The target is a DsbA family protein from Pseudomonadota, a member of a group of bacterial proteins built on the thioredoxin fold.

Target sequence: MDKDKNVIYVGDPMCSWCYGFANTIRGLRDLFGARVRFRLVMGGLRPDGTHIADDQYTGFLRGHWAEVGQRTGQPFRFDILKRTGWVYDTEKACRAVVAMRRIDPQAEWDYFAAAQKGFYHDNHDPNDPRSYARLAHALGVSESDFLAAYQGEDAIGETQQDFAWARQIGVSSFPTVVLQDAKGLRALTVGYRPLEILQPLMAQWLDG

Starting nanobody sequence: EVQLVESGGGLVQAGGSLRLSCVASGITLDGNVTAWYRQPPGNERDWVATIYGDKTYYADSVKGRFTVSRDNAKNTLYLQMNSLEPEDTATYYCWDDEENIWGQGTLVTVSS

Predicted structure:
């Protein structure tokens, strides 16, 4: 483990390209996770979003998700787009990930991936804390412990710190993967790229 | 129609073993967060074990005695229960995160 290097993934569970990126980031972690630490940072795509899902907006999302699915191979389902009234506010999903990070950091990455799938495939209401708590429970964290963390000042504050850090380093689009070493920060990718493109770049950075 | 159907429950002596099965139709378990829960008589439903991809998670009360697994070709979740104790007596439920779907349950009774 190289202690002077970090790979930092800035993403959001309700970002379609982040969901499309799920296999790439998992592949990078599988290949390089023993050599370098991977950190997950919530980017906050729409952290104060107020857009209510209506027929026009869900029609747009359907087309967009279909494109992302075609380009990435990720399986999108459209059941959530048949429901209106939910708000496209991504802070709630990000805070759920931060709450899990605070309780069980070993489950953070699995929870992030499952929360993405919950929204894009499994018809989870992104505004309902019970959906997030139920998922936490299935990963070994009681619903009451999760909800206490999710609603607590520490998780709210840490989520805002993640957002602020991403903005401070100039990350405004997701997914973004940043390489950190003694020379500073540099982008591995801004936006989706498949594993086979990023894998040799990671190896070169770690070997040199 | 989406269904989870549990089987394999029954009466067993303490120290014995059982293997529970949960057959899914209408959804594909591979890639989902899929779990076993149990409800002891007169008590609330407790989490037992989860499989998600290649990872498994266990409640402290069953670690080392129970093993969760999935057969993707049969679209079936399993729970291998060894060293059973009377406290394991419960109705066991299969759950899948997709659609928050539950099975009907299978009763396990462990006699002393």
């Amino acid at each position: 483990m190289d202690k002077d290097k970090n790979v930092i993934y800035v993403g959001d569970p309700m970002c379609s390209w982040c969901y499309g990126f799920a296999n790439t980031i998992r592949g990078l972690r599988d290949l390089f996770g023993a050599r370098v630490r991977f950190r997950l940072v919530m980017g906050g795509l729409r952290p104060d979003g107020t857009h209510i899902a209506d027929d026009q907006y869900t029609g747009f999302l359907r087309g967009h998700w279909a494109e992302v699915g075609q380009r990435t191979g990720q399986p999108f389902r459209f059941d959530i787009l048949k429901r209106t009234g939910w708000v496209y506010d991504t802070e709630k999903a990000c805070r759920a990930v931060v709450a899990m990070r605070r309780i069980d950091p070993q489950a953070e990455w699995d929870y992030f991936a499952a929360a993405q799938k919950g929204f894009y495939h499994d018809n989870h209401d992104p505004n309902d804390p019970r959906s997030y708590a139920r998922l936490a429970h299935a990963l070994g964290v009681s619903e009451s412990d999760f909800l206490a963390a999710y609603q607590g000042e520490d998780a709210i504050g840490e989520t805002q710190q993640d957002f602020a850090w991403a903005r401070q380093i100039g990350v405004s689009s997701f997914p973004t993967v940043v390489l950190q070493d003694a020379k500073g920060l540099r982008a591995l990718t801004v936006g989706y790229r498949p594993l086979e493109i990023l894998q040799p770049l990671m190896a070169q950075w770690l070997d040199g | 129609e989406v269904q989870l159907v549990e089987s394999g429950g029954g009466l067993v002596q303490a120290g014995g073993s059982l293997r529970l099965s949960c057959v899914a139709s209408g959804i594909t378990l591979d890639g989902n967060v899929t779990a076993w829960y149990r409800q002891p008589p007169g008590n609330e439903r407790d989490w037992v074990a989860t499989i998600y991809g290649d990872k498994t998670y266990y409640a402290d009360s069953v670690k080392g005695r129970f093993t969760v697994s999935r057969d993707n070709a049969k679209n079936t979740l399993y729970l291998q229960m060894n060293s059973l104790e009377p406290e394991d007596t419960a109705t066991y439920y299969c759950w899948d995160d997709e659609e928050n779907i539950w099975g009907q349950g299978t009763l396990v009774t462990v006699s002393s």

The site comprised two helical stretches of the target, around Asp110 and Ala138, the loop between them, and nearby Arg77 and Asp79. Numbering is sequential along each chain and follows no antibody scheme. All structures and binding outcomes here were computed, and none was measured in an experiment.

## Design 1: E98Y

Glu98, in the binder's CDR3, formed a salt bridge with target Arg77 but also lay against the negatively charged Asp122. Versus the starting design, the E98Y variant was predicted to be much the stronger binder.

Tyr98 hydrogen-bonded to target Arg77 and Asp79 and rested against Arg77, His121 and Asp122. The replacement probably relieved charge repulsion while supplying a broad ring for packing. This became the working design.

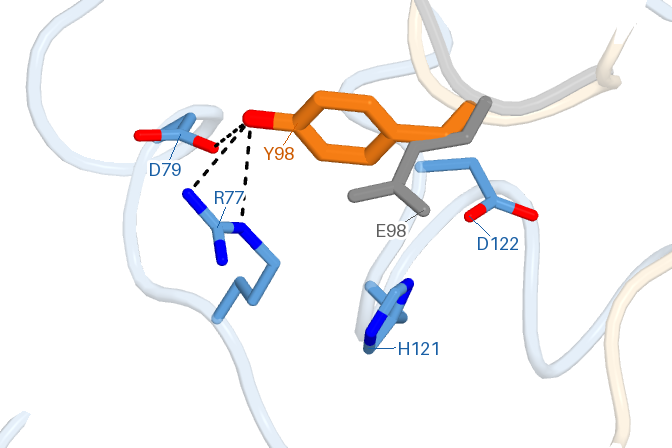
E98Y is shown with the old side chain in gray, the new one in orange, and target Arg77, Asp79, His121 and Asp122 in blue. In every panel, a dashed line is a polar contact in that particular model; some don't hold up in repeat predictions, and the text doesn't count them.

## Design 2: N32S+V33I+D54G

In CDR1, Asn32 hydrogen-bonded to target Lys117 and Val33 touched target Leu135, while Asp54 in CDR2 had no consistent partner. Prediction placed N32S+V33I+D54G far below the working design.

Ser32 only grazed Lys117, Ile33 met target Ala114 instead of Leu135, and Gly54 stayed unengaged. Losing the Lys117 bond may have mattered, though no replacement was tested alone.

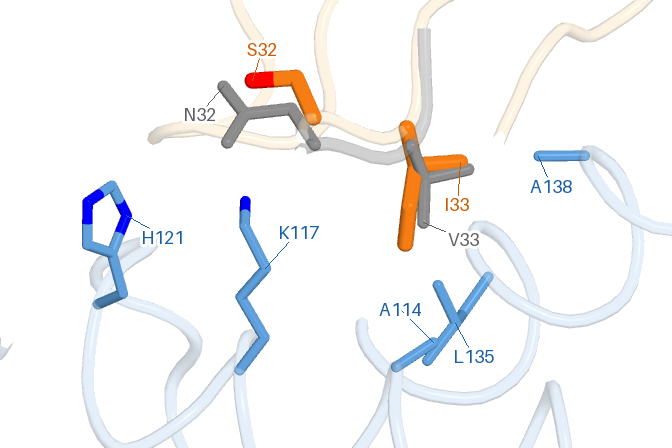
V33I and N32S are shown near target Ala114, Lys117 and Leu135.

## Design 3: V33L+E99K

Binder Val33 touched target Leu135. Binder Glu99 sat near the like-charged Asp79 and hydrogen-bonded to the target loop at Asp122 and Asn123. Introduced into the working design, V33L+E99K produced a large loss in predicted binding.

The variant could not be placed reliably on the target. The earlier contacts did not explain this, since lysine would seem well suited to a neighbouring aspartate.

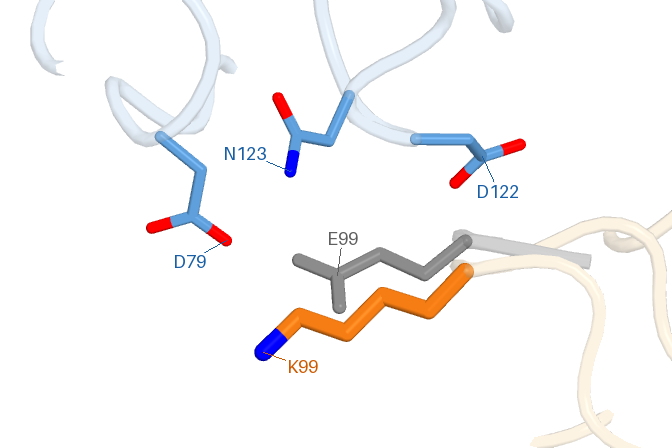
E99K is shown beside target Asp79, Asp122 and Asn123.

## Design 4: Y52W+D97E+N100V

Tyr52 in CDR2 lay against target Asp110 and Ala114, hydrogen-bonding to the latter's backbone. In CDR3, Asp97 bonded to target His124 and Asn100 touched target Arg134. The computed verdict on Y52W+D97E+N100V was that binding worsened greatly.

No dependable arrangement emerged. Tryptophan or glutamate may have been too large for its space, but the cause remained open.

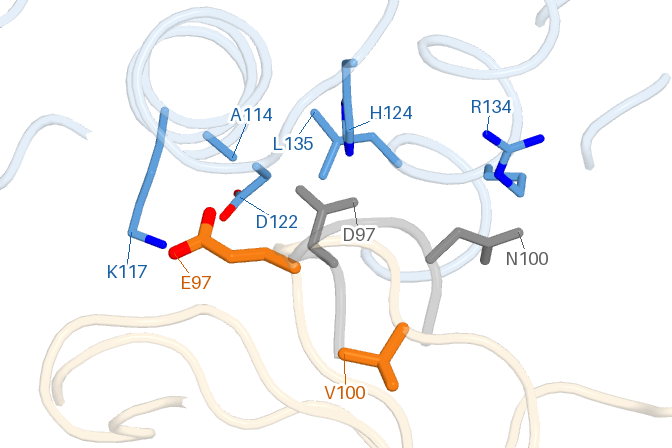
D97E and N100V are overlaid on the earlier pose near target Asp122, His124 and Arg134.

## Design 5: T50F+D97H

Thr50 in CDR2 touched target Ala138 and hydrogen-bonded to its backbone, while binder Asp97 bonded to target His124 close to Asp122. Compared with the working design, T50F+D97H was expected to bind far more weakly.

Its position on the target was uncertain. Phenylalanine lacks threonine's hydroxyl, and either new ring could have crowded a space previously filled by a short side chain.

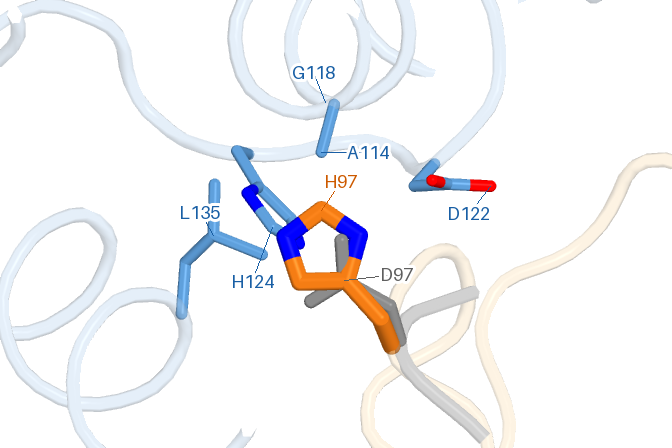
D97H is overlaid on the earlier pose near target Asp122, His124 and Leu135.

## Design 6: D97E+Y98D+N100D

In CDR3, Asp97 engaged target His124, Tyr98 covered the patch around target Arg77 and Asp122, and Asn100 met target Arg134. Modelling ranked D97E+Y98D+N100D far below the working design.

There was no trustworthy complex to inspect. Plausibly, it was costly to remove the ring while adding negative charge near target Asp79 and Asp122.

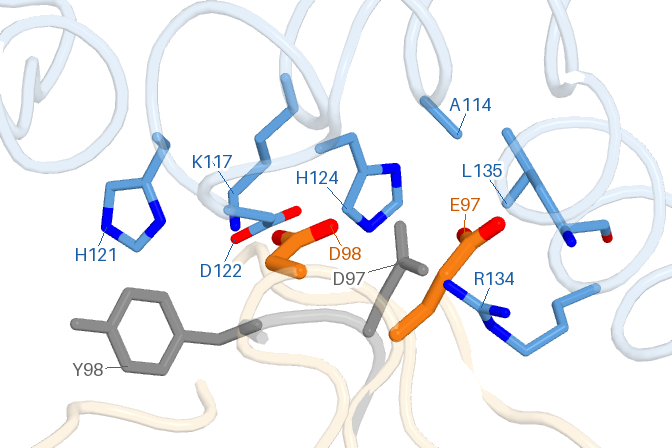
Y98D and D97E are laid onto the earlier pose beside target His121, Asp122 and His124.

## Design 7: G31F+T50L+Y52F

Binder Gly31 only brushed target Lys117, while Thr50 and Tyr52 hydrogen-bonded to the target backbone at Ala138 and Ala114, respectively. Adding G31F+T50L+Y52F to the working design caused a large drop in predicted binding.

The binder found no clear placement. Extra bulk at position 31 or 50, or loss of the threonine's bond, could have contributed, but the three replacements could not be separated.

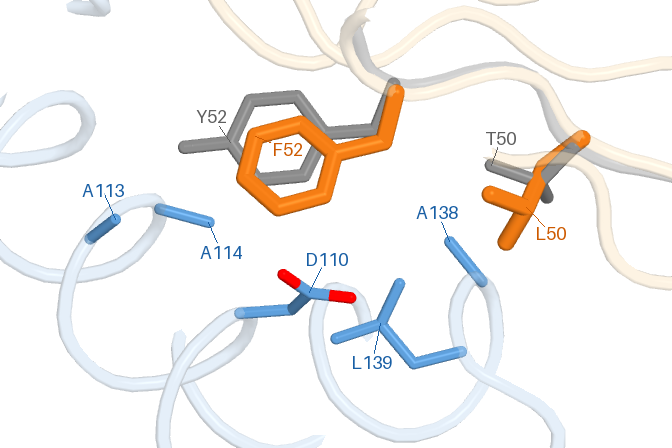
Y52F and T50L are laid onto the earlier pose near target Asp110, Ala114 and Ala138.

## Design 8: Y57V

Tyr57 in CDR2 hydrogen-bonded to target Asp110 and leaned on target Leu139. With Y57V in the binder, computed binding worsened sharply.

No reliable structure resulted, but this replacement stood alone, so the loss belonged to position 57. Valine has no hydroxyl and was probably too short to bridge the two helical stretches as tyrosine had.

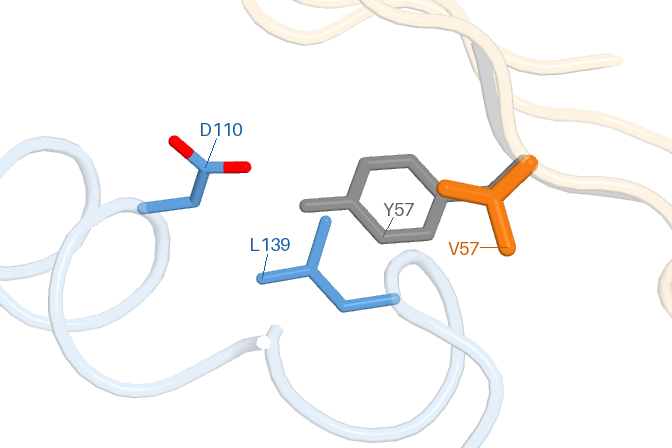
Y57V is overlaid on the earlier pose with target Asp110 and Leu139.

## Design 9: D97S+E99K

Binder Asp97 and Glu99 both hydrogen-bonded to the target loop, yet each lay near a target acid, Asp122 and Asp79 respectively. Versus the working design, D97S+E99K was predicted to be the stronger binder.

Ser97 hydrogen-bonded to Asp122 and kept the backbone bond with target His124. Lys99 formed a salt bridge with Asp79 and preserved the backbone pairing with Asp122. Elsewhere, binder Gly31 gained a backbone bond to target Lys117, and Val33 left target Leu135.

Turning repulsion into attraction was the likely benefit. Because E99K had also appeared in the much poorer design 3, its effect may have depended on its companion. Both replacements joined E98Y in the working design.

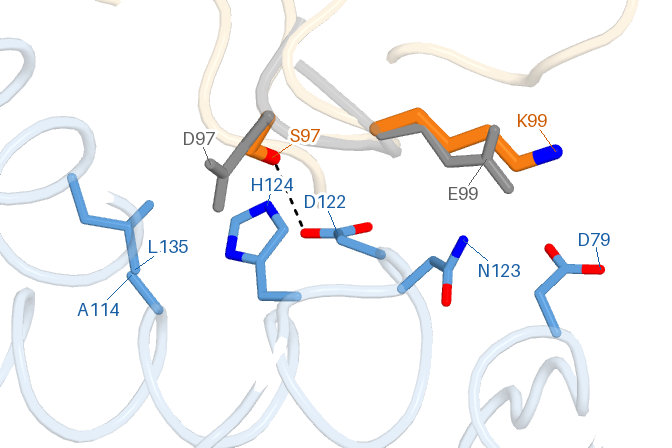
E99K and D97S are shown with target Asp79, Asp122, Asn123 and His124.

## Design 10: Y52F+S97G

Binder Tyr52 now covered target Asp110, Ala113 and Ala114, still bonding to the Ala114 backbone, and Ser97 bonded to target Asp122 and His124. Prediction put Y52F+S97G far below the working design.

The new contacts could not be established. Each replacement removed a hydrogen-bonding hydroxyl, though these need not have mattered equally, and glycine may also have loosened CDR3.

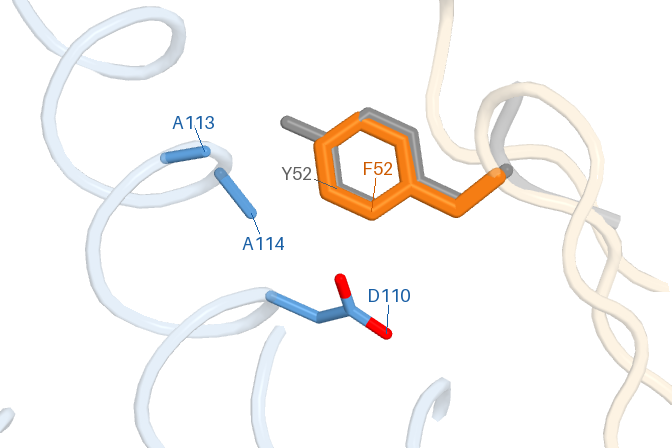
Y52F is laid onto the earlier pose beside target Asp110, Ala113 and Ala114.

## Design 11: Y52W+S97R

Binder Tyr52 lay along the target helix at Ala113 and Ala114, and Ser97 held the target loop at Asp122 and His124. Introduced into the working design, Y52W+S97R brought a steep fall in modelled binding.

No convincing complex formed. Both side chains grew, so crowding was a reasonable inference, consistent with designs 4 and 5.

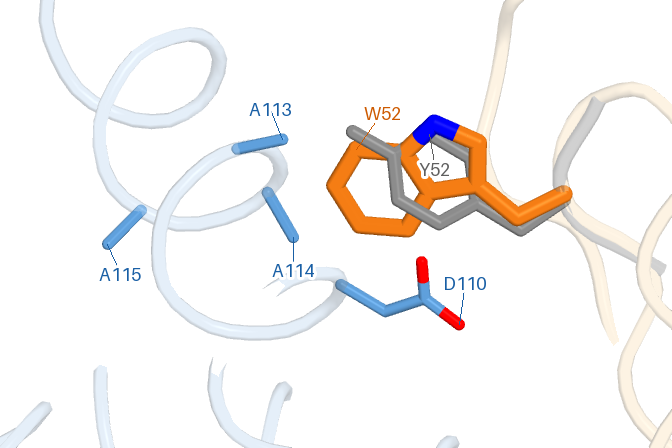
Y52W is overlaid on the earlier pose near target Asp110, Ala113, Ala114 and Ala115.

## Design 12: N32R+S97D+Y98R

Binder Asn32, Ser97 and Tyr98 had hydrogen-bond partners that included target Lys117, Asp122 and Arg77, respectively. The predicted verdict on N32R+S97D+Y98R was much weaker binding.

The placement was unresolved. In the earlier geometry, each replacement would have set a charge beside a like charge on the target, which suggested repulsion.

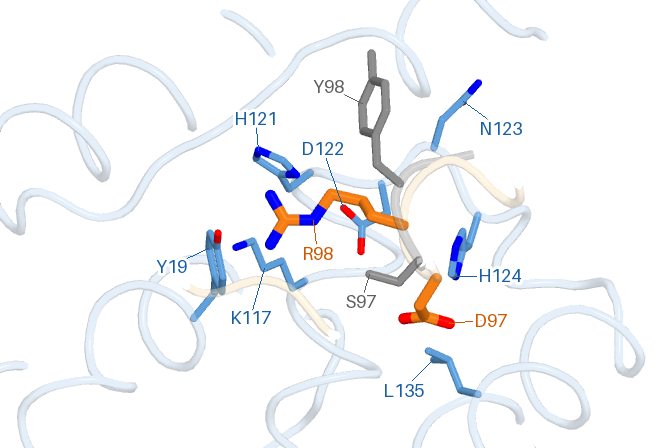
Y98R and S97D are laid onto the earlier pose near target His121, Asp122 and His124.

## Design 13: V33L+K55R+Y98F

Binder Val33 now only skimmed target Ala114 and Ala138. Lys55 in CDR2 formed a salt bridge with target Asp110, and binder Tyr98 bonded to target Arg77 and Asp79. Against the working design, V33L+K55R+Y98F was predicted to bind more strongly.

Leu33 settled against Ala138, and Arg55 kept the salt bridge while also packing against Asp110. Phe98 lost tyrosine's hydrogen bonds but retained its packing, suggesting that the ring mattered more than the hydroxyl. Binder Gly31 lost its bond to target Lys117, and Lys99 came near the like-charged Arg77.

Closer packing may have outweighed those costs, though no single replacement could be credited. V33L, also part of design 3, likewise seemed to depend on context. All three were carried into the working design.

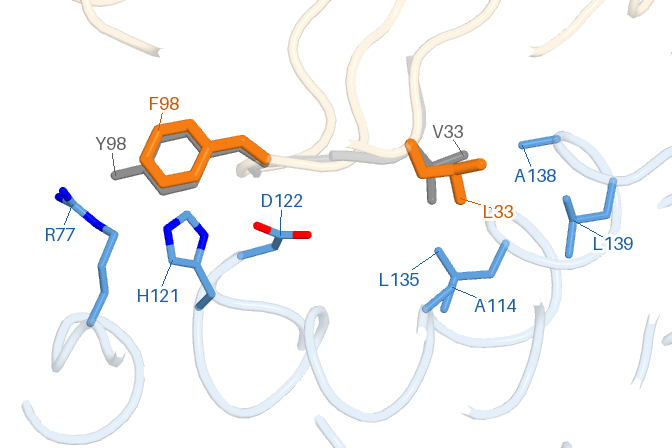
Y98F and V33L are shown with target Arg77, His121, Asp122 and Ala138.

## Design 14: L33T+R55L

Binder Leu33 rested on target Ala138, and Arg55 paired with target Asp110. Modelling placed L33T+R55L far below the working design.

The structure was too uncertain to read. Leucine cannot form a salt bridge, and threonine offers less nonpolar surface at position 33, so either could have been responsible.

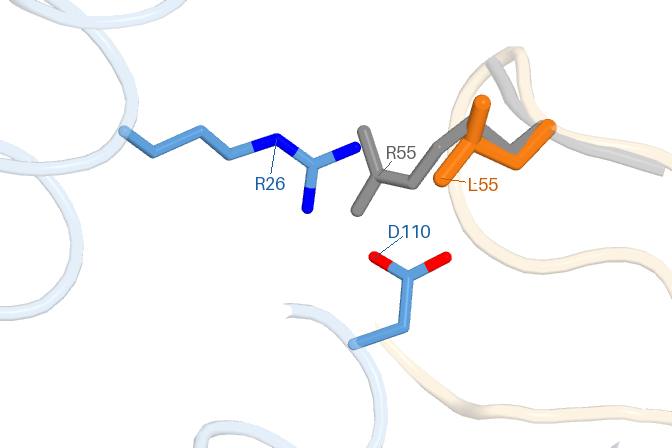
R55L is overlaid on the earlier pose with target Arg26 and Asp110.

## Design 15: Y52F+K99N

Binder Tyr52 hydrogen-bonded to the backbone of target Ala114, while Lys99 paired with target Asp79 close to Arg77. Introduced into the working design, Y52F+K99N produced about no net change in predicted binding.

Phe52 lost the hydrogen bond but still covered target Asp110, Ala113 and Ala114. Asn99 gave up both the salt bridge and the unfavourable approach to Arg77, kept the backbone pairing with target Asp122, and bonded to Asn123. These exchanges probably balanced. The tolerance of Phe52 here also cast suspicion on its companions in designs 7 and 10. The working design was left unchanged.

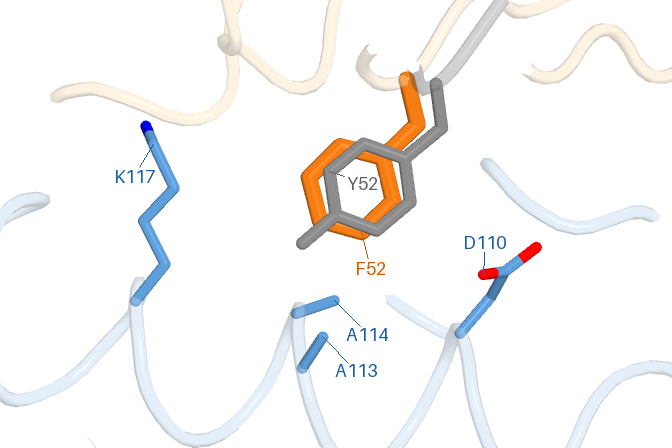
Y52F is shown beside target Asp110, Ala113, Ala114 and Lys117.

## What the predictions favored

The best overall was design 13, which carried V33L+K55R+D97S+E98F+E99K relative to the start and was predicted to bind far better than the starting nanobody.

Final sequence: EVQLVESGGGLVQAGGSLRLSCVASGITLDGNLTAWYRQPPGNERDWVATIYGDRTYYADSVKGRFTVSRDNAKNTLYLQMNSLEPEDTATYYCWDSFKNIWGQGTLVTVSS

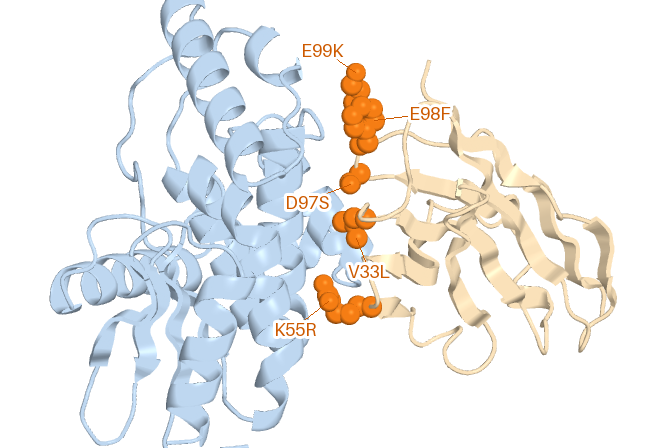
The final complex is shown with the target in pale blue, the binder in pale orange, and side chains that differ from the start as orange spheres.

Along the target's helices, the predictions favored keeping binder Tyr57, a positive residue at 55 facing target Asp110, and tyrosine or possibly phenylalanine at 52. Target Ala138 was surrounded by binder Leu33, Thr50 and Trp95 and framework Tyr37 and Trp47, the last three never varied. Binder Asn32 and Asn100 met target Lys117 and Arg134, and were replaced only in combinations that fared poorly.

In CDR3, the predictions favored a small, neutral hydrogen-bonding residue at 97, an aromatic ring at 98, and lysine or possibly asparagine at 99 with its backbone paired to target Asp122. They argued against acids near target Asp79 and Asp122 and against shortening Tyr57. With less certainty, because those replacements came in groups, they also disfavored bulk at binder positions 50 and 97, glycine at 97, tryptophan at 52, and loss of the charge at 55.